# Mutating a nanobody against a bacterial Lcl C-terminal domain protein

A glutamine on a target loop marks this site, hydrogen-bonding to both the framework and CDR3 of the starting nanobody (VHH), with valines and a tyrosine nearby. The target is a bacterial Lcl C-terminal domain-containing protein. All structures and binding effects here are computed, not measured.

Target sequence: MKKIMLLCMGLFLTACAPNHSFVFLDQTAVDQGTGLVWSKNANLPGKPLLWKADDNVYSFVQKLNSDNYAGYADWRVPTKDEMAELIAYAKSLGYDKNKLETWPFQKLRQLGFIDVRDYDYWTSTRRSPEELWVADLASGQILPKSEAKPYYLWPVRGGNRSK

Starting binder: QVQLQESGGGLVQPGGSLRLSCAASGLIPSDNIMSWYRQAPGKERELVATTYNKSPRTQYADSVKGRFTISRDNAKNTVSLQMNSLKPEDTAVYYCNLFQLGPRGTDNYWGQGTQVTVSS

Structure prediction before any mutation:
Amino acid sequence: MKKIMLLCMGLFLTACAPNHSFVFLDQTAVDQGTGLVWSKNANLPGKPLLWKADDNVYSFVQKLNSDNYAGYADWRVPTKDEMAELIAYAKSLGYDKNKLETWPFQKLRQLGFIDVRDYDYWTSTRRSPEELWVADLASGQILPKSEAKPYYLWPVRGGNRSK
Amino acid sequence: QVQLQESGGGLVQPGGSLRLSCAASGLIPSDNIMSWYRQAPGKERELVATTYNKSPRTQYADSVKGRFTISRDNAKNTVSLQMNSLKPEDTAVYYCNLFQLGPRGTDNYWGQGTQVTVSS
């Protein structure tokens, strides 16, 4: 009880699902509940990127950071758990698999995100030497997929809070 | 470390007004968002109003638009919430929040809350 409350209170209500509170600024969306700051544009590259190769995910993130995009230099690829939590939140807003307007990518657009794609997004979480977990914002499923195929990139920062 | 102190809560009749104030002290980050949240008994905490310290942008919950005004004094690190045309459904504990945006990591700081009761 005491330890669960400590995990759930502002410092601690983390044993419960985060209470998402998005603030949309000019280039970013701040989620105060998770401590994450997302790029407001969910498709900054304008196209899917390969994990490795020329013009890859790493080089794009590196350029964001060297350019100090939105005033920050600690951009990264979201983890599997971070994308899963975002998808879970989108679904909590009224998901019905038979109604396209309720699918995760549509709910995220309705919240205020820009250019949210209805397809696979990279996560930084590796499943095997050749596969990473990839989040499909159409279905909301997160499945391991080949690193040799291109997917969308949604940069994020923060979420590394003390406690 | 940031500490937040709310004040200005109380009991008010429907249609009345209150002004909440929140003073931030300690090492205040230069890039931050200050917000008011509220939590009614048995309900989840909800965002009421937000202001950013680096632009005039504000954001309000739909239920308070036109009735509540958030304002900020960056020199004093104080945020206020002017609450007009209060309704019974505005009854809640109101919390001040400061969200540190960076440049190195993010963090949340919360006040202890102040009770607002709207009752005839």
């Amino acid at each position: 009880m005491k330890k669960i409350m400590l995990l759930c209170m502002g410092l601690f209500l983390t044993a419960c699902a985060p209470n998402h509170s998005f603030v949309f600024l000019d280039q970013t969306a701040v989620d105060q509940g998770t401590g994450l700051v997302w790029s407001k544009n969910a498709n900054l590259p304008g196209k899917p990127l390969l994990w490795k190769a020329d013009d890859n995910v790493y080089s794009f993130v590196q350029k964001l950071n060297s350019d100090n995009y939105a005033g920050y230099a600690d951009w990264r690829v979201p983890t599997k758990d971070e994308m899963a939590e975002l998808i879970a939140y989108a679904k909590s807003l009224g998901y019905d698999k038979n109604k396209l307007e309720t699918w995760p990518f549509q709910k995220l657009r309705q919240l205020g995100f820009i250019d949210v794609r209805d397809y696979d997004y990279w996560t930084s979480t590796r499943r095997s030497p050749e596969e990473l977990w990839v989040a499909d914002l159409a279905s909301g499923q997160i499945l391991p997929k080949s690193e040799a195929k291109p997917y969308y990139l949604w940069p994020v920062r923060g979420g590394n809070r003390s406690k | 470390q940031v500490q937040l102190q709310e004040s200005g809560g109380g009991l008010v009749q429907p249609g009345g007004s209150l002004r909440l104030s929140c003073a931030a002290s300690g090492l205040i980050p230069s890039d931050n968002i200050m917000s008011w949240y509220r939590q009614a008994p048995g309900k989840e905490r909800e965002l009421v109003a937000t202001t950013y310290n680096k632009s005039p942008r504000t954001q309000y919950a739909d239920s308070v638009k036109g009735r509540f005004t958030i304002s900020r004094d960056n020199a004093k690190n104080t945020v206020s919430l002017q609450m007009n045309s209060l309704k019974p459904e505005d009854t809640a504990v109101y919390y001040c929040n400061l969200f540190q945006l960076g440049p190195r990591g993010t963090d949340n700081y919360w006040g202890q809350g102040t009770q607002v009761t709207v009752s005839s």

Numbering runs sequentially along each chain, without an antibody scheme. Each mutant is built on the template, meaning the best design so far.

## D31I

Under D31I, the interface is predicted to become far weaker. In the template, D31 of the binder's CDR1 hydrogen-bonds to target Y72. Isoleucine has no polar side-chain atom to keep that bond, which may explain the loss, although the mutant cannot be placed reliably on the target. The template stays.

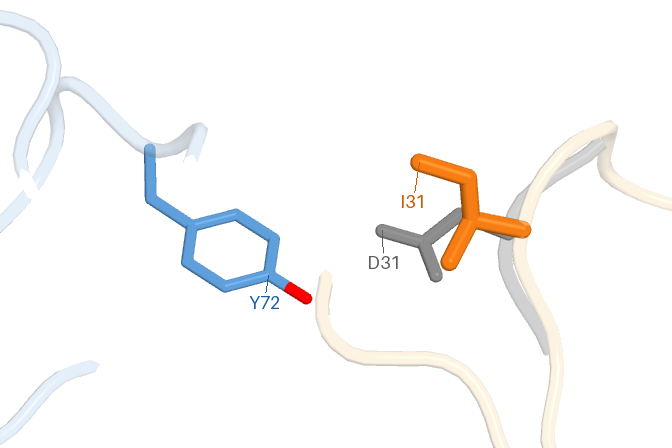
D31I laid onto the template's pose, with the old side chain gray, the new one orange and target Y72 blue. The close-ups each come from a single predicted structure, whose polar contacts are dashed; the discussion ignores those that don't recur across predictions.

## F99H

In predicted binding, F99H is a large step backward. Binder F99, in CDR3, rests against target V30, Q32 and G35. Histidine keeps a flat ring but is smaller and more polar, probably a poor match for this patch. No dependable binding mode emerges, and F99 is kept.

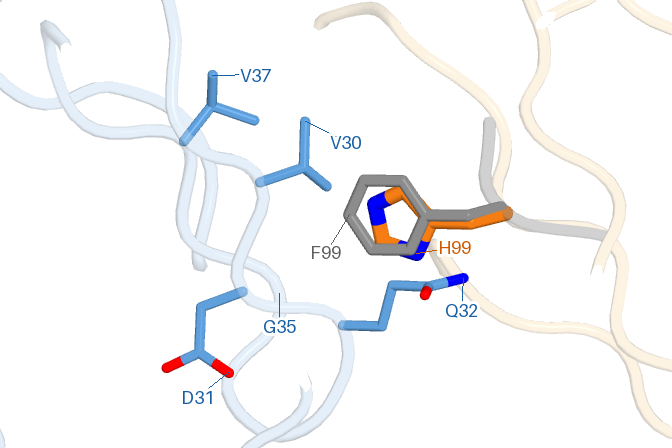
F99H overlaid on the template's pose, with target V30, D31, Q32, G35 and V37.

## I33L/F99W

The I33L/F99W mutant is predicted to perform far worse than the template. Binder I33, in CDR1, lies against target V23 and V30, sharing the latter with binder F99. Both replacements are hydrophobic, but leucine moves a branch point and tryptophan enlarges the ring, so shape may be the problem. The mutant's placement is uncertain, and this pair alone cannot show which mutation is responsible. It is set aside.

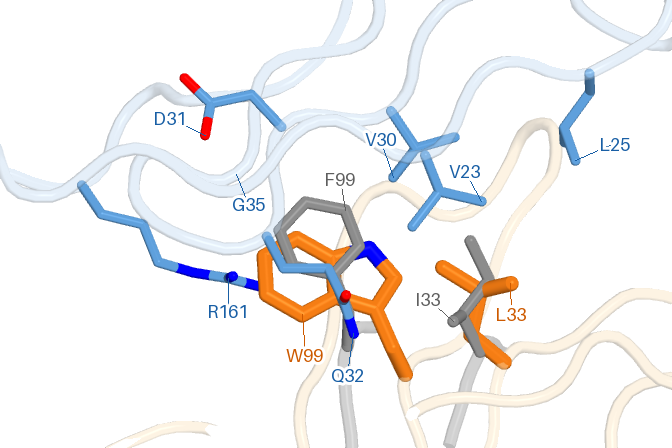
I33L/F99W among target residues including V23, V30, Q32 and G35.

## L101F

The prediction for L101F is severely impaired binding. Binder L101, in CDR3, contacts target V30 and Y72 while its backbone hydrogen-bonds to target R157. A larger, rigid ring may not fit where leucine does, though the modelled complex is too uncertain to show this. Leucine remains.

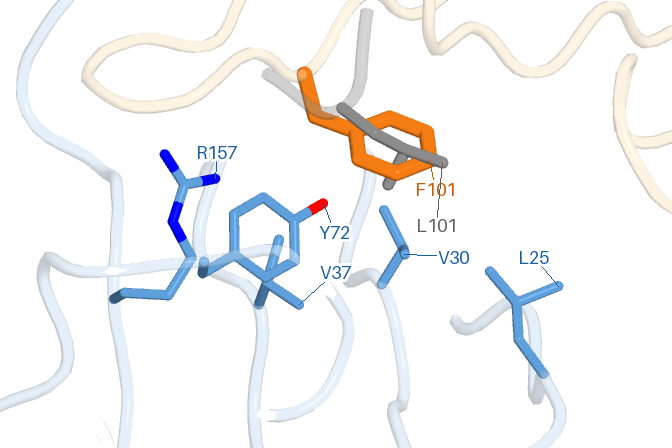
L101F with target L25, V30, V37, Y72 and R157.

## D31V

For the binder carrying D31V, modelled association is strongly disfavored relative to the template. The CDR1 hydrogen bond to target Y72 disappears, valine finds no consistent partner, and the binder sits differently on the target. As with isoleucine, removing the carboxylate seems to remove an anchor. The template is unchanged.

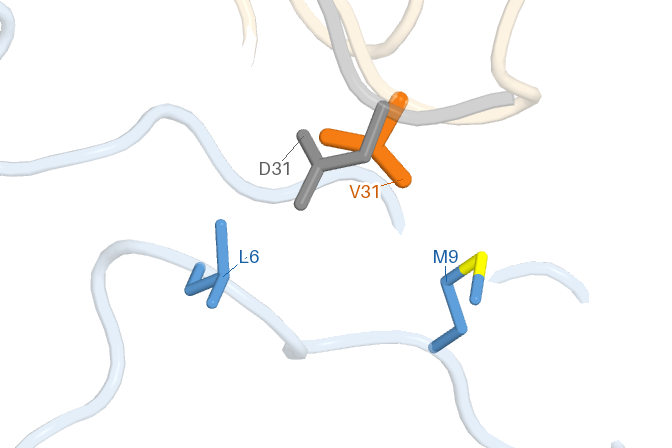
D31V with the old binder laid onto the new pose, showing target L6 and M9.

## S35Q

With S35Q, the complex is expected to form far less readily. Binder S35, in CDR1, only grazes target Q32. Glutamine could in principle reach further for a hydrogen bond, but the mutant settles into no convincing arrangement. There may be room here only for a short side chain. Serine stays.

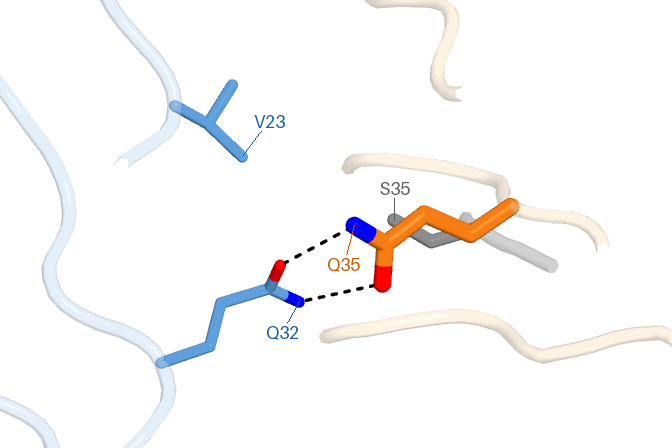
S35Q with target V23 and Q32.

## F99P

Under F99P, the computed interface becomes much weaker. Proline removes the aromatic ring covering target V30, Q32 and G35 and restricts the CDR3 backbone. The mutant's contacts are unresolved, but together with histidine it suggests that this patch depends on phenylalanine's broad nonpolar face. The mutation is dropped.

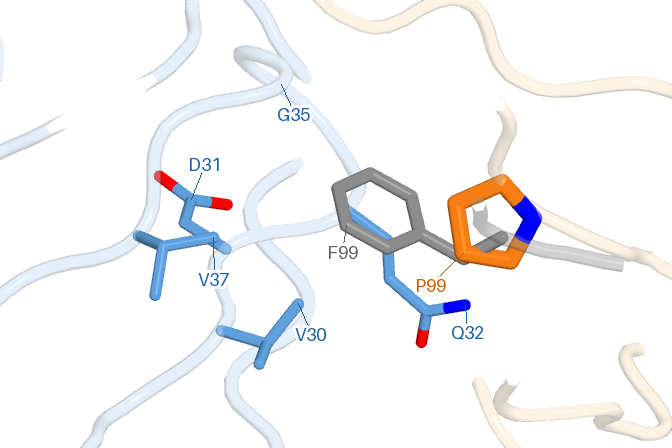
F99P overlaid on the template's pose, with target V30, D31, Q32, G35 and V37.

## N108R

In predicted binding, N108R is an improvement over the template. Binder N108, in CDR3, hydrogen-bonds to the backbone of target Q32. Arginine keeps that bond and also lies against target G35, so its length plausibly adds packing while preserving a donor.

Elsewhere, binder R57 gains a hydrogen bond to the backbone of target F24, and binder Q59 and R104 settle against target V23 and A73, respectively. Framework Y37 loses its packing against target S21 and its bond to target Q32. The benefit may therefore be spread across the interface. This mutant becomes the template.

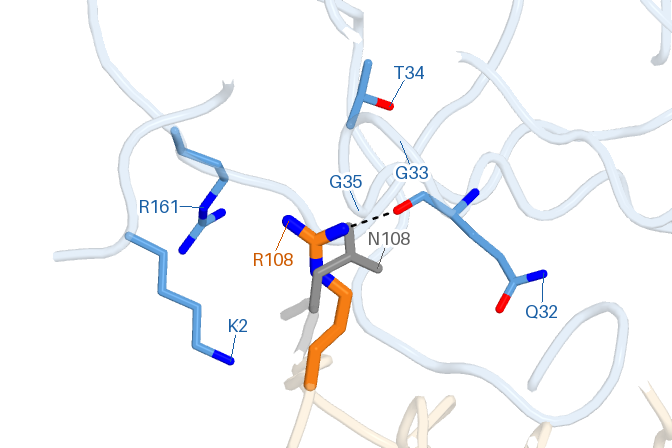
N108R with target K2, Q32, G33, T34, G35 and R161.

## D31P/R108Y

The D31P/R108Y mutant is predicted to perform far worse than the template. Binder D31 both hydrogen-bonds to and leans on target Y72, and proline cannot supply that bond. Tyrosine replaces the flexible arginine beside target Q32 and G35 with a stiff ring. Either could hurt, and there is no trustworthy structure to separate them. Neither is carried forward.

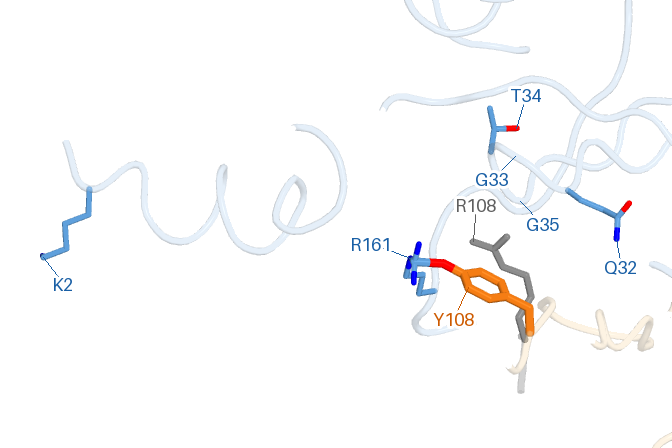
R108Y with target K2, Q32, G33, T34, G35 and R161.

## D31N

The computed result for D31N is greatly impaired binding, with no well-defined complex. Asparagine is about the size of aspartate and can still hydrogen-bond, but it is neutral. Polarity alone thus seems insufficient at this CDR1 position: target Y72 may need the charged carboxylate as a strong acceptor. Aspartate is retained.

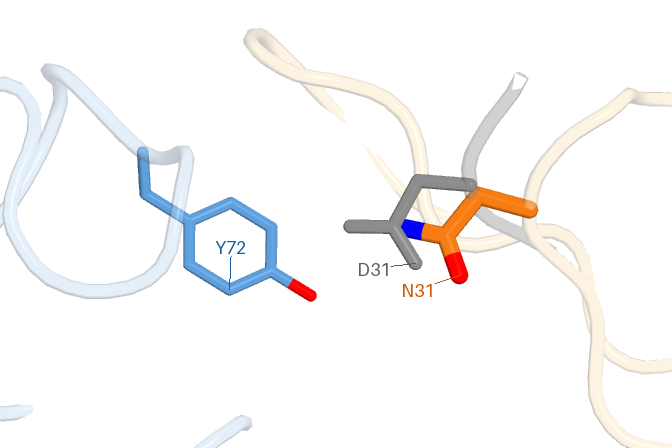
D31N with target Y72.

## T106R

For the binder carrying T106R, predicted association is heavily disfavored. In the current template, T106 of CDR3 sits against target G158. Packing against glycine means approaching the main chain closely, so a long, charged arginine may be hard to accommodate. Where the mutant would sit is unclear, and threonine stays.

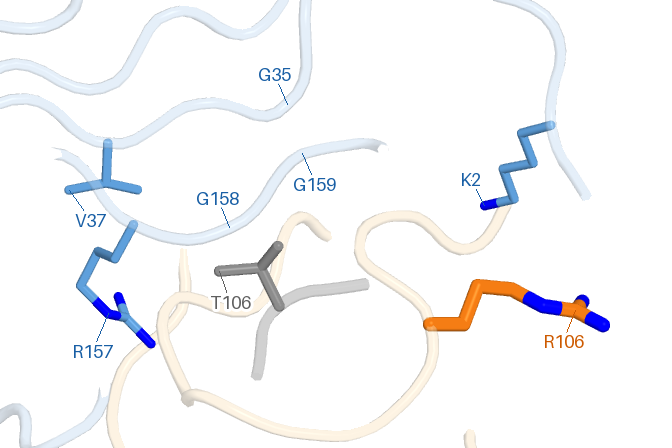
T106R overlaid on the template's pose, with target residues including G35, R157, G158 and G159.

## I33L

With I33L alone, the complex is expected to form more readily. Leucine keeps the CDR1 contacts with target V23 and V30 and extends to Q32, while binder F99 loses contact with target V37. Branching further from the backbone seems to suit this surface. This points to tryptophan as the likelier problem in I33L/F99W, although that mutant also lacked R108. I33L joins N108R in the template.

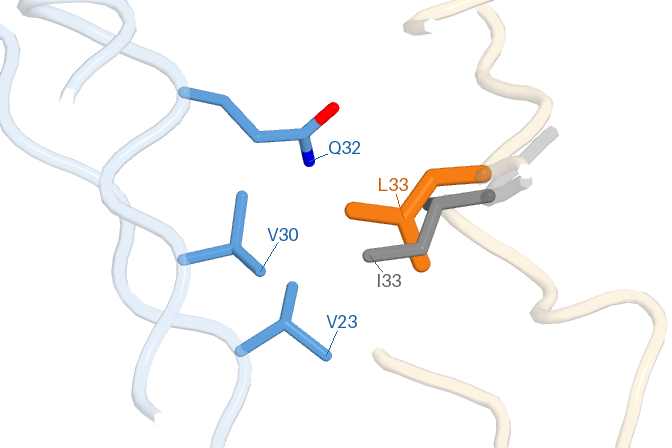
I33L with target V23, V30 and Q32.

## G102T

Under G102T, the modelled interface is neither clearly stronger nor weaker. Binder G102, in CDR3, only brushes target Y72 and R157. Threonine forms a backbone hydrogen bond to R157, but neighboring binder L101 loses its own. The bond effectively moves along one residue, which may explain the even result. Glycine is kept.

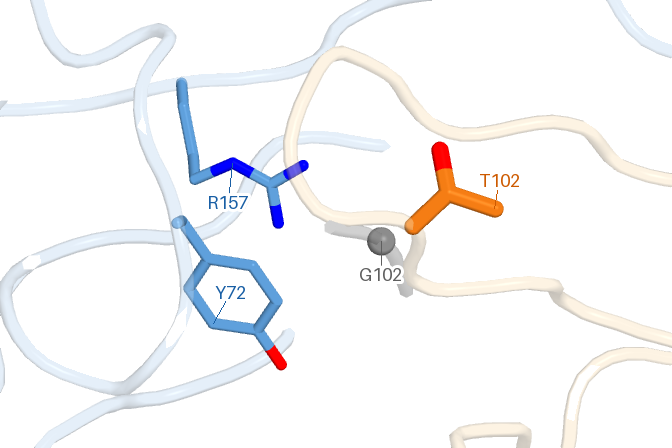
G102T with target Y72 and R157.

## G102T/T106V

In predicted binding, G102T/T106V is neither a gain nor a loss. The backbone bond to target R157 again passes from binder L101 to T102, and framework R45 gains a backbone bond to target N19. Valine rests on target G158 as threonine does, suggesting that compact shape matters more than the hydroxyl at binder position 106. Neither mutation is adopted.

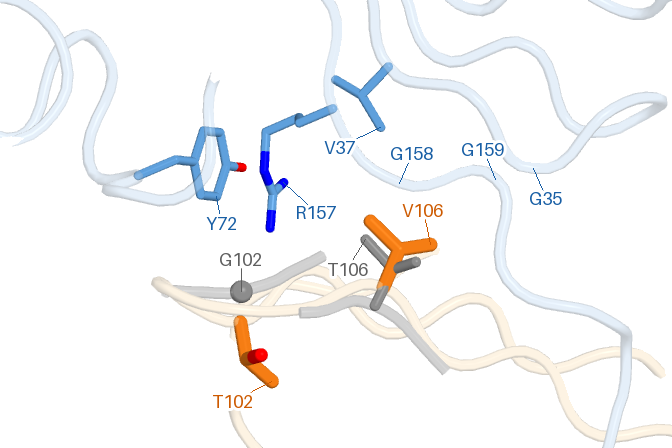
G102T/T106V with target G35, V37, Y72, R157, G158 and G159.

## P103Y

The P103Y mutant is predicted to perform worse than the template. Binder P103, in CDR3, skims target G71 through D74 and R157. Tyrosine hydrogen-bonds to the backbone of target A73 and lies against D74, but the binder shifts.

Binder L33 and T50 gain packing against target L25 and V23, respectively, and binder Y37 regains its bond to target Q32. Meanwhile, binder S35 and T50 lose their bonds to Q32, and binder R57 loses its bond to the backbone of target F24. Accommodating the ring apparently costs more than it returns. The template stands.

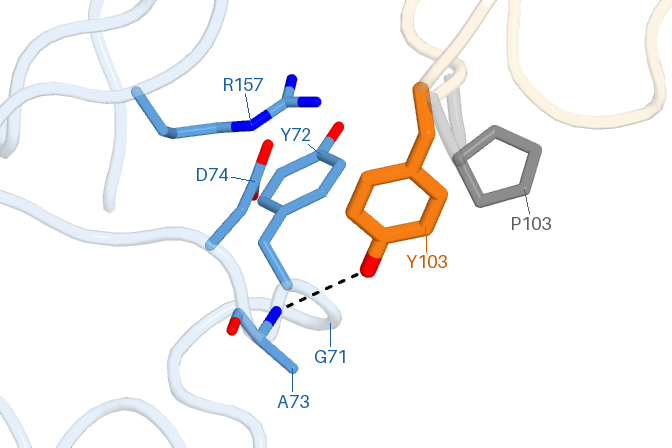
P103Y with the old binder laid onto the new pose, showing target G71, Y72, A73, D74 and R157.

## R57I/P103R

The prediction for R57I/P103R is improved binding. In CDR2, isoleucine keeps the contact with target L25 but gives up arginine's salt bridge to target D26 and its bond to the F24 backbone. In CDR3, R103 replaces proline's glancing contacts with a hydrogen bond to target N68, packing against target A73 and a backbone-to-backbone bond with that alanine. The backbone bond to target R157 moves from binder L101 to G102.

Arginine has the backbone NH that proline lacks and is more flexible than tyrosine, which may help it fit this loop. Neither mutation is tested alone, however, so the gain belongs to the pair. Both are carried forward.

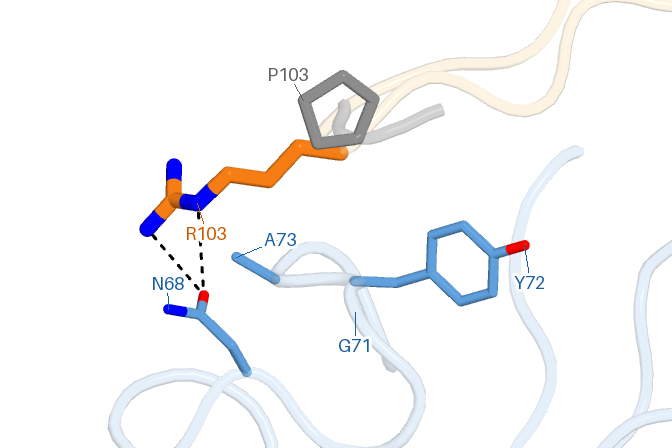
P103R with target N68, G71, Y72 and A73.

## I33L/R57I/P103R/N108R

The best design overall carries these four mutations. It is predicted to bind far better than the starting nanobody, and its interface is modelled with confidence.

Final binder: QVQLQESGGGLVQPGGSLRLSCAASGLIPSDNLMSWYRQAPGKERELVATTYNKSPITQYADSVKGRFTISRDNAKNTVSLQMNSLKPEDTAVYYCNLFQLGRRGTDRYWGQGTQVTVSS

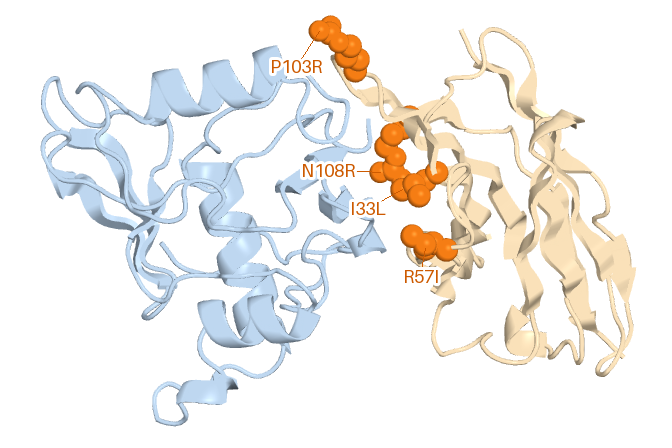
The whole final complex, with the target pale blue, the binder pale orange and the mutated side chains as orange spheres.

## What this target wants from a binder

The predictions favor closely fitted hydrophobic side chains around target V30: leucine at binder positions 33 and 101, and phenylalanine at 99. Binder Y52 and I57 extend this cover to target L25.

Polar contacts surround that core. The favored binder has aspartate at 31 for target Y72, small hydroxyl side chains at 35 and 50 for target Q32, and arginine at 108 for the Q32 backbone. Arginine at 103, favored together with isoleucine at 57, reaches target N68 and A73, while the CDR3 backbone bonds to target A73, D74 and R157.

Threonine at binder position 102, alone or with valine at 106, appears tolerated without benefit. The predictions argue against removing the binder's carboxylate at 31, replacing its phenylalanine at 99, adding bulk at 35, 101 or 106, or placing tyrosine at 103.